# Substitutions in a minibinder against a DUF4219 domain-containing protein

The target was a DUF4219 domain-containing protein from Pentapetalae.

Target sequence: MASNNVPFQVPVLTKSNYDNWSLRMKAILGAHDVWEIVEKGFIEPENEGSLSQTQKDGLRDSRKRDKKALCLLYQGLDEDTFEKVVEATSAKEAWEKLRTSYKGADQVKKVRLKTLRG

Starting binder: DSAEEIRRELEELIEMLADLRDRIDRRIAAAPRSGGRAARKFRRIRRRLEVMSELSEILAEALEDEEVISDPEGRRAARKVIRLLRRAIKKYIQ

Predicted complex (target, then binder):
């Protein structure tokens, strides 16, 4: 049943392809059932001792899905880009750092191209 | 290239991360003030090392999967993640 066996073929993020990369990466993360944890994140409690067994199981599942999403994200990054997100402690944080770093750069490039053409 | 090499490299990475976390814990404990600038810097490094350790354990679990182990692309992707993590921690070793 868990035949989602192609978790490691992801697009490579560059300075000029953020919009396309993000759409394709969202689809891949969705196919692996981890887009929700990237989009919404999850709560890391400060005190696990007060959690019920059901809550501990859910937290374990969230951590596992989060780190699986991180593995997928890292595979699409060159070393310079990886350095920008290595400080992130969750897939949501990493995703948002990438968006902030690259969406702005991509928009500046589009404005320059439009100016040169126009 | 072999699954055995990848697992060995990953085991080495996991041990390096544990050693680095121990070193950082000692620096935090030795800091003159627990809320000082040095202690805060060391705590940020510790959190990064914790995330890398968790990610490495997920990767180790993935490498036990027959579909991942038998797929050359899965092995190549695993080596890339290991290489990125090893490069990231080099600055903490010195």
């Amino acid at each position: 049943m868990a035949s989602n066996n192609v978790p490691f073929q992801v697009p490579v993020l560059t300075k000029s392809n953020y919009d396309n990369w993000s759409l394709r990466m969202k689809a891949i993360l969705g196919a692996h059932d981890v887009w929700e944890i990237v989009e919404k994140g999850f709560i890391e409690p400060e005190n696990e001792g007060s959690l019920s067994q059901t809550q501990k199981d859910g937290l374990r599942d969230s951590r596992k899905r989060d780190k699986k999403a991180l593995c997928l994200l890292y595979q699409g990054l060159d070393e310079d880009t990886f350095e920008k997100v290595v400080e992130a402690t969750s897939a949501k944080e990493a995703w948002e750092k990438l968006r902030t770093s690259y969406k702005g750069a991509d928009q500046v490039k589009k404005v320059r191209l439009k100016t040169l053409r126009g | 290239d072999s699954a055995e090499e990848i697992r060995r490299e990953l085991e080495e990475l996991i041990e390096m991360l544990a050693d680095l976390r121990d070193r950082i814990d000692r620096r935090i404990a030795a800091a003159p003030r627990s809320g000082g600038r040095a202690a805060r810097k060391f705590r940020r490094i510790r959190r990064r090392l914790e995330v890398m350790s968790e990610l490495s354990e997920i990767l180790a679990e993935a490498l036990e999967d027959e579909e991942v182990i038998s797929d050359p692309e899965g092995r190549r992707a695993a080596r890339k993640v290991i290489r990125l993590l090893r490069r990231a921690i080099k600055k903490y070793i010195q």

All structures and outcomes here were computed, and none was tested experimentally.

## Trial 1: Ala88Gly

Ala88, in the binder's fourth helix, rested against target Phe82. With glycine there, the design was expected to be a much stronger binder, and it became the incumbent. Gly88 only grazed target Phe82 and Val86. Removing the methyl group may have let the helix settle more comfortably against this hydrophobic patch.

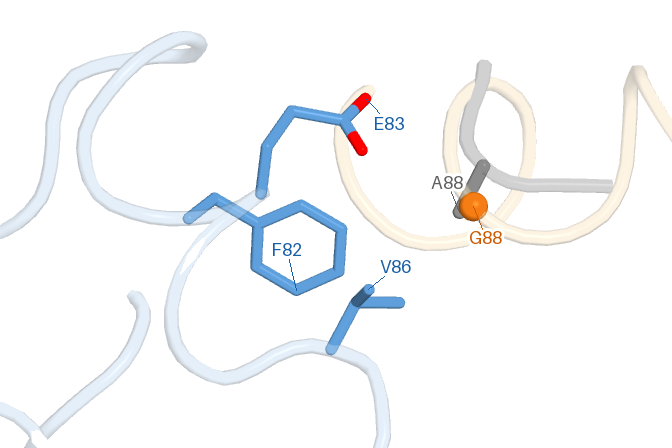
Ala88Gly near target Phe82, Glu83 and Val86, with the old side chain gray, the new one orange and target residues blue. Each close-up shows one of several predicted models, with close polar atoms joined by dashes; the description keeps to bonds found in a majority of the models.

## Trial 2: Glu73Met

Binder Glu73, in helix 4, lay against target Phe8. Methionine scored level with the incumbent and was not kept. It contacted target Gln9 instead, apparently exchanging one loop contact for another of similar value.

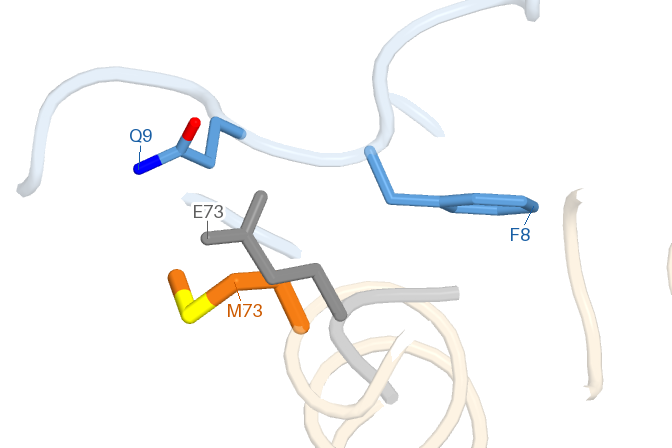
Glu73Met with target Phe8 and Gln9.

## Trial 3: Ala77Ile/Leu84Gln

In binder helix 4, Ala77 touched target Gln75, while Leu84 sat against target Tyr74, Glu79 and Phe82. The pair was strongly disfavored by the calculation and dropped. No reliable binding arrangement emerged. Isoleucine could have crowded position 77, or glutamine could have put a polar amide among aromatic rings, but their effects could not be separated.

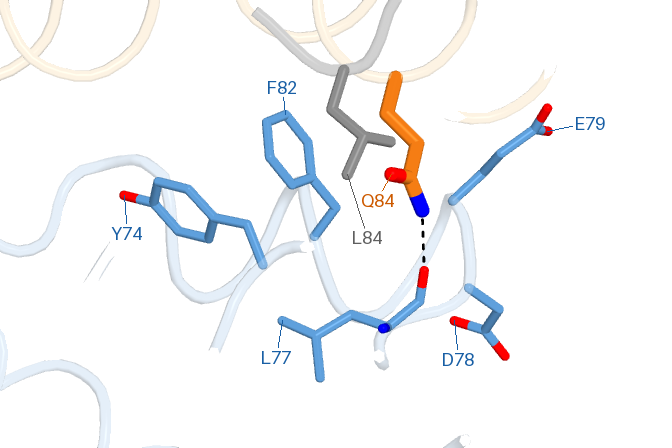
Leu84Gln with target Tyr74, Leu77, Asp78, Glu79 and Phe82.

## Trial 4: Glu73Ser

Serine replaced the binder glutamate that leaned on target Phe8. The predicted effect was neutral, and the incumbent stayed. Ser73 only brushed target Phe8 and Gln9. Since glutamate, methionine and serine fared alike, this position probably contributed little.

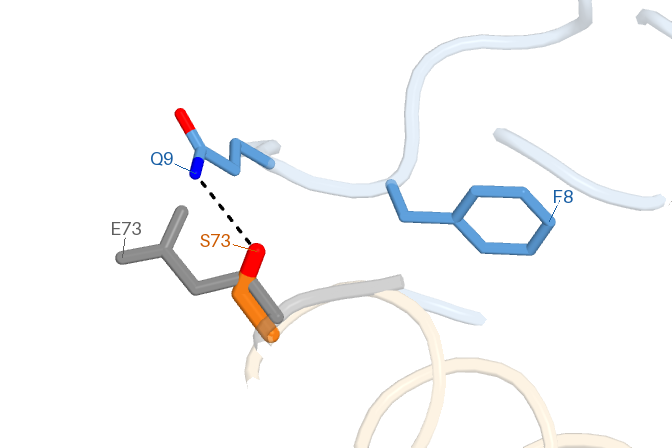
Glu73Ser beside target Phe8 and Gln9.

## Trial 5: Asp71Glu/Gly88Glu

Asp71, in a binder loop, had no consistent target partner, and Gly88 lightly touched target Phe82 and Val86. The variant scored far below the incumbent and was discarded. Its placement on the target was uncertain. Glu88 was the likelier cause, bringing bulk and negative charge near target Glu83 and Glu87, although it was not tested alone.

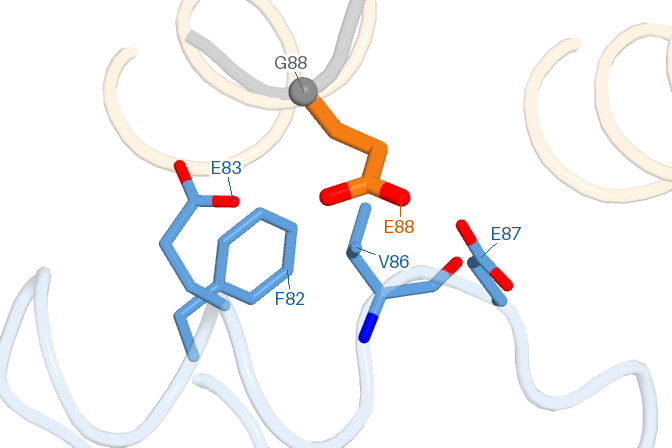
Gly88Glu laid onto the earlier design's pose, with target Phe82, Glu83, Val86 and Glu87.

## Trial 6: Val51Thr/Lys91Arg

Val51, in binder helix 2, contacted target Lys67 and Thr89, and Lys91, in helix 4, formed a salt bridge with target Glu87. The predicted effect was positive, and both substitutions entered the incumbent.

Thr51 kept valine's partners, while Arg91 bridged to target Glu83 as well as Glu87. Binder Ile58 also picked up target Lys68, and binder Val81 met target Gln75. Arginine's broad charged group may have suited the acidic patch, and threonine added a hydroxyl with little change in shape, but neither could be credited individually.

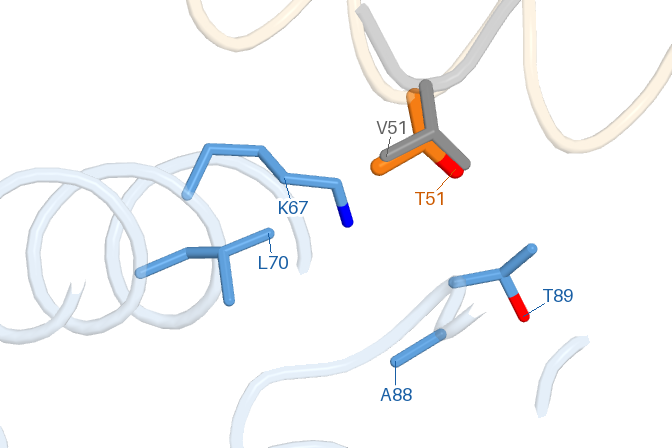
Val51Thr with target Lys67, Leu70, Ala88 and Thr89.

## Trial 7: Leu84Ile

Binder Leu84, nestled against target Tyr74, Glu79 and Phe82, was exchanged for its isomer. The result was expected to be a much weaker binder, so leucine stayed. The complex could not be modelled with confidence. Because size and hydrophobicity hardly changed, the site probably depended on shape: isoleucine branches closer to the backbone.

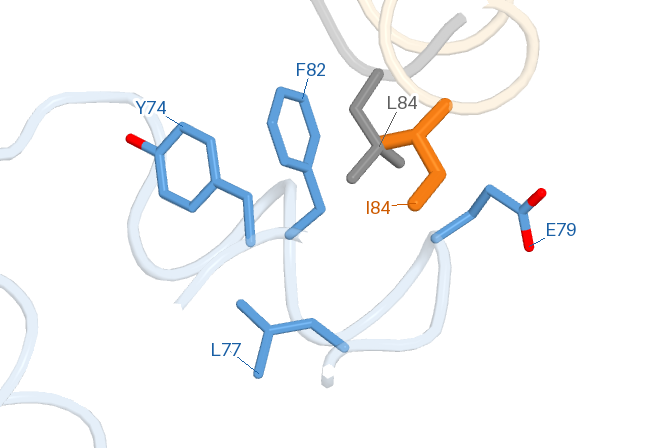
Leu84Ile with target Tyr74, Leu77, Glu79 and Phe82.

## Trial 8: Leu59Phe

Leu59, in binder helix 2, made only glancing contact with target Cys71. Phenylalanine was expected to hurt badly and was not adopted. The variant had no dependable position on the target. The rigid ring may have crowded the interface or the binder's own helices, so light contact need not imply spare room.

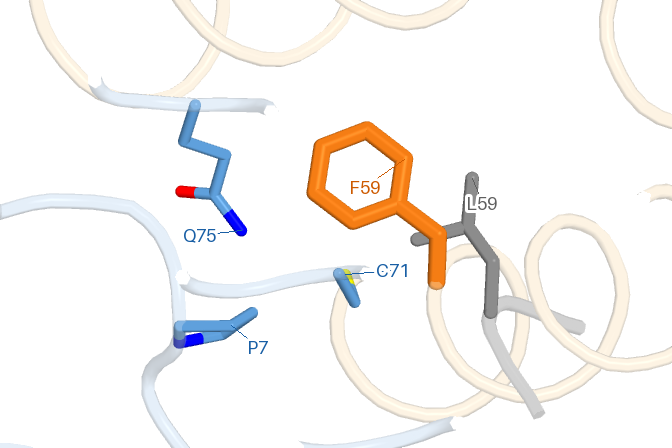
Leu59Phe near target Pro7, Cys71 and Gln75.

## Trial 9: Ala77Phe

Binder Ala77 presented its methyl group to target Gln75. The calculation strongly disfavored phenylalanine, leaving the incumbent in place. No well-defined complex was found. A large ring probably could not fit where the helix approached the target closely, consistent with the earlier pair containing Ile77.

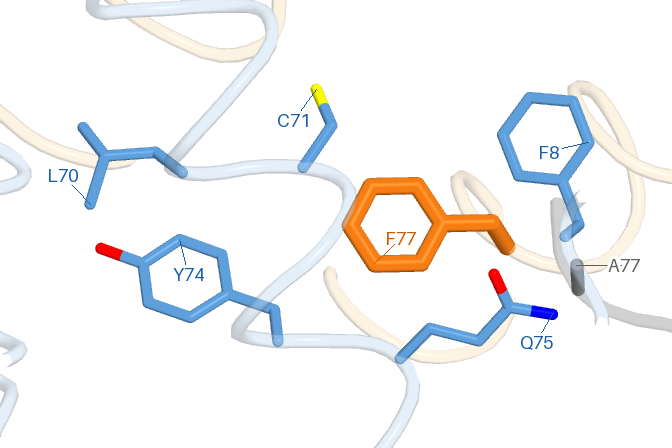
Ala77Phe with target Phe8, Leu70, Cys71, Tyr74 and Gln75.

## Trial 10: Leu55Met

Leu55, in binder helix 2, lay on the hydrophobic surface formed by target Leu70, Cys71 and Tyr74. Methionine scored above the incumbent and was carried forward.

Met55 retained those partners and added target Lys67. Binder Ile58, Arg87 and Arg91 gained contact with target Lys67, Phe82 and Val86, respectively, while binder Leu84 lost target Glu79. Replacing leucine's forked end may have allowed both helices to seat better.

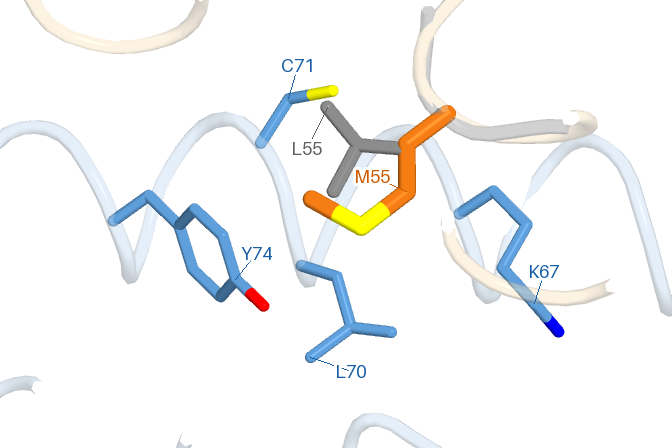
Leu55Met against target Lys67, Leu70, Cys71 and Tyr74.

## Trial 11: Glu54Tyr

Glu54, in binder helix 2, lay along target Lys67 and formed a salt bridge with it. The predicted effect of tyrosine was strongly negative, and glutamate was retained.

Tyr54 touched target Lys67 and Cys71, but the bridge vanished and the binder shifted. Despite some new contacts, binder Thr51 left target Thr89, and binder Met55 left target Lys67 and Leu70. Lost charge pairing and added bulk probably both mattered.

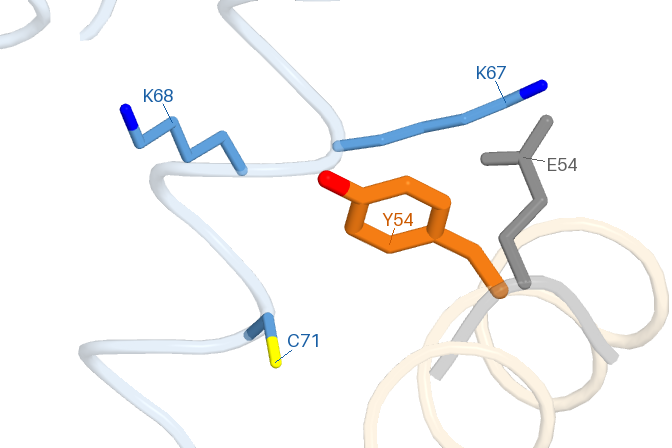
Glu54Tyr, with the old binder laid onto the new pose, near target Lys67, Lys68 and Cys71.

## Trial 12: Thr51Gln

In the incumbent, binder Thr51 contacted target Lys67 and Thr89 and hydrogen-bonded to the latter's backbone. Glutamine scored far lower and was set aside.

Gln51 reached target Leu70 and bonded to the backbone of target Ala88 instead. Binder Arg91 gained a salt bridge to target Glu87, but the bridges from binder Arg48 to target Glu87 and binder Glu54 to target Lys67 disappeared. The longer side chain apparently disturbed its neighbors in a spot suited to compact valine or threonine.

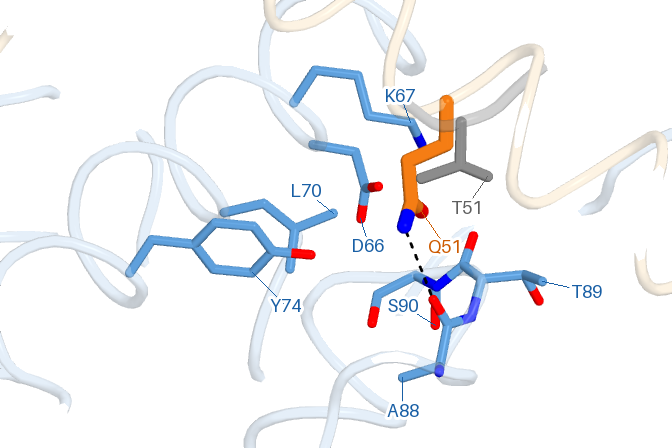
Thr51Gln with target Asp66, Lys67, Leu70, Tyr74, Ala88, Thr89 and Ser90.

## Trial 13: Arg47Val

Arg47, in binder helix 2, touched target Thr89 and Glu44, forming a salt bridge with the glutamate. Valine was expected to give a weaker binder and was not kept. It contacted only Thr89, although binder Arg91 gained a bridge to target Glu87. The loss of either length or positive charge could have been responsible.

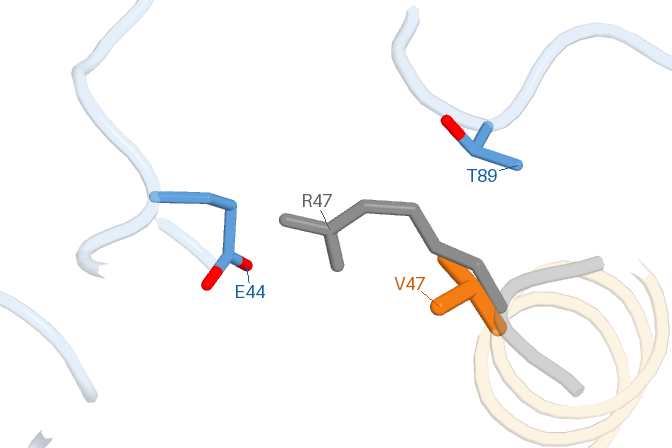
Arg47Val with target Glu44 and Thr89.

## Trial 14: Ala62Leu

Ala62, in binder helix 2, met target Asn5 and Val6 in the N-terminal loop. Leucine was expected neither to help nor to hurt, so alanine remained. Leu62 contacted target Phe8 instead, as did binder Ala77, while binder Ile58 and Leu59 gained target Cys71. The loop seemed to accommodate the larger residue, and the added contacts brought no net predicted benefit.

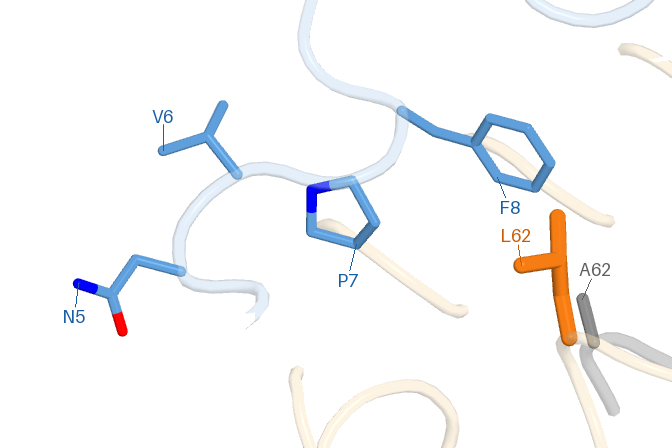
Ala62Leu beside target Asn5, Val6, Pro7 and Phe8.

## Trial 15: Ala62Arg/Leu84Phe

Binder Ala62 adjoined target Asn5 and Val6, and binder Leu84 rested on target Tyr74 and Phe82. Together the substitutions were strongly disfavored by the calculation, and neither was kept. The binding geometry was unresolved. The sensitivity of position 84 to shape made phenylalanine the likelier cause, though arginine could have contributed.

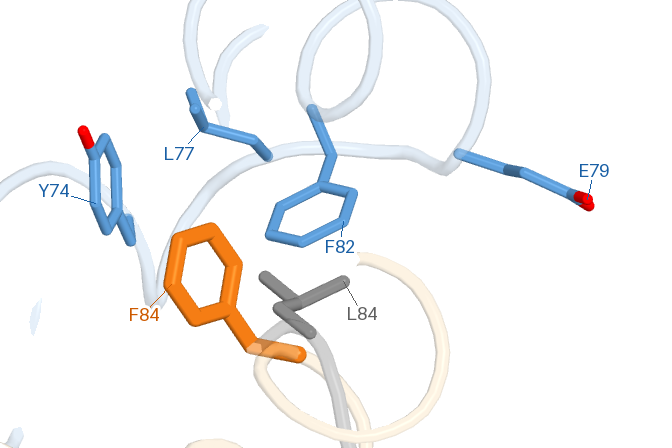
Leu84Phe with target Tyr74, Leu77, Glu79 and Phe82.

## Trial 16: Arg47Lys

Lysine replaced the binder arginine that paired with target Glu44 and touched target Thr89. It scored about the same as the incumbent, which stayed. Like valine, Lys47 contacted only Thr89, so the salt bridge itself appeared dispensable. A long, positively charged side chain may have been enough.

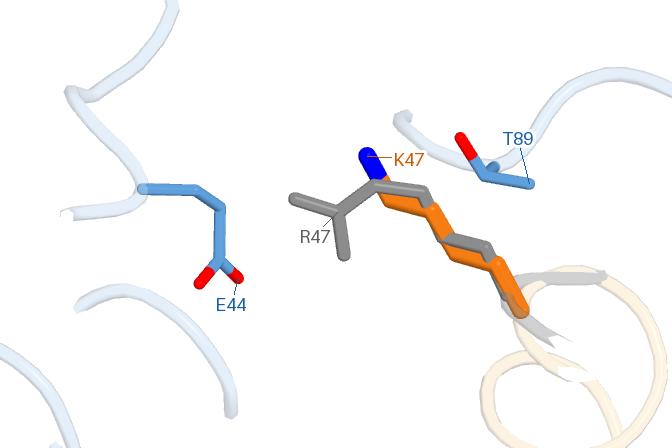
Arg47Lys with target Glu44 and Thr89.

## Trial 17: Arg83Val/Leu84Lys

In binder helix 4, Arg83 skimmed target Glu79, while Leu84 contacted target Tyr74 and Phe82. The predicted effect was strongly negative, and the pair was dropped. No trustworthy complex resulted. Burying lysine's charge among aromatic rings was a plausible cause, but valine also removed a positive charge near Glu79 and is less favorable in helices.

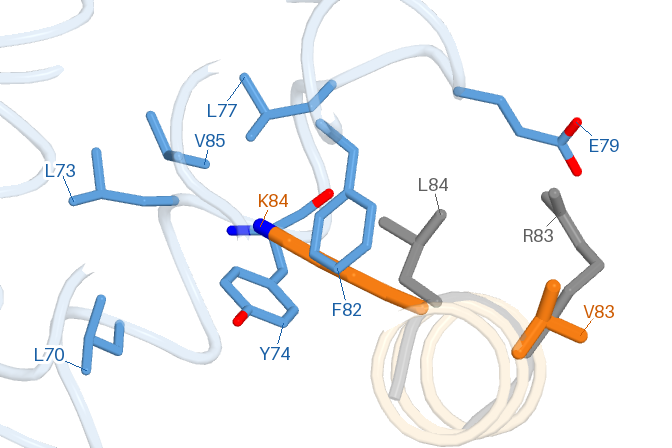
Arg83Val/Leu84Lys laid onto the earlier design's pose, with target Leu70, Leu73, Tyr74, Leu77, Glu79, Phe82 and Val85.

## Trial 18: Met55Val

Binder Met55 spanned target Lys67, Leu70, Cys71 and Tyr74. Valine scored on a par with it, and methionine was retained. Val55 kept the same partners. Binder Val81 gained target Cys71 and binder Leu84 regained target Glu79, while binder Arg87 lost target Phe82. Methionine's length therefore seemed inessential, and the contacts did not fully explain its advantage over leucine.

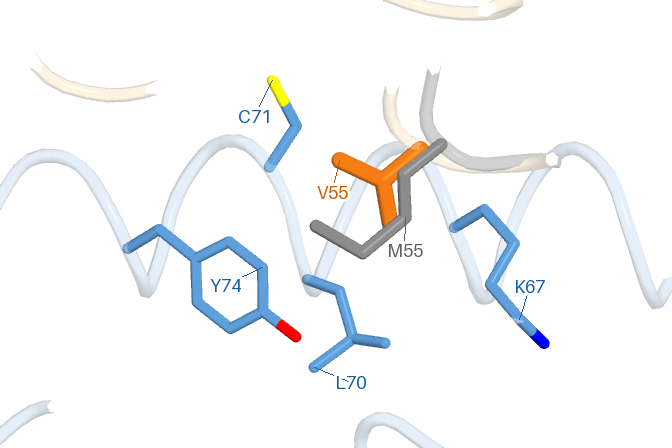
Met55Val against target Lys67, Leu70, Cys71 and Tyr74.

## The final design

The best design, from trial 10, carried Val51Thr/Leu55Met/Ala88Gly/Lys91Arg. It had a confidently modelled interface and was expected to be a much stronger binder than the starting design.

Final binder: DSAEEIRRELEELIEMLADLRDRIDRRIAAAPRSGGRAARKFRRIRRRLETMSEMSEILAEALEDEEVISDPEGRRAARKVIRLLRRGIKRYIQ

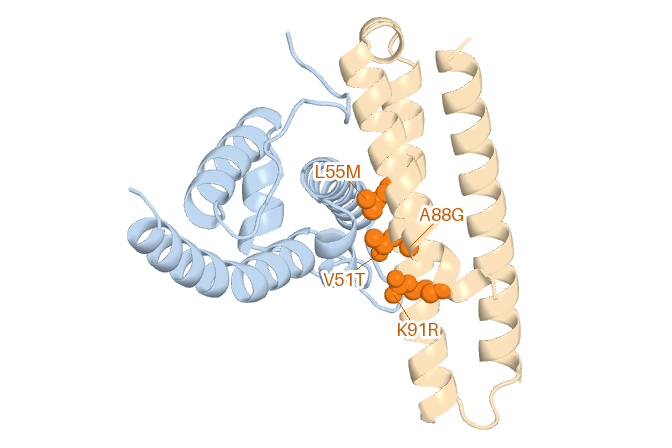
The final complex, with the target pale blue, the binder pale orange and side chains differing from the start as orange spheres.

## What this target wants from a binder

The predictions favored close hydrophobic packing by binder helices 2 and 4. That meant methionine or valine at 55 against target Leu70, Cys71 and Tyr74, leucine at 84 against target Tyr74 and Phe82, and glycine at 88 beside Phe82. Compact residues suited position 51, where threonine bonded to the backbone of target Thr89, and position 77, where alanine met target Gln75.

Around this core, the favored design matched charges. Binder Glu54 paired with target Lys67, Arg48 with target Glu87, Arg87 with target Glu79 and Glu83, and Arg91 with target Glu83. Binder Lys80 hydrogen-bonded to the backbone of target Gln75 and Leu77. Position 47 accepted arginine or lysine, position 62 alanine or leucine, and position 73 every residue tried.

The calculations argued against aromatic rings at binder positions 54, 59 and 77, glutamine at 51 and valine at 47. Every variant that replaced Leu84 was strongly disfavored, although only isoleucine was tested alone.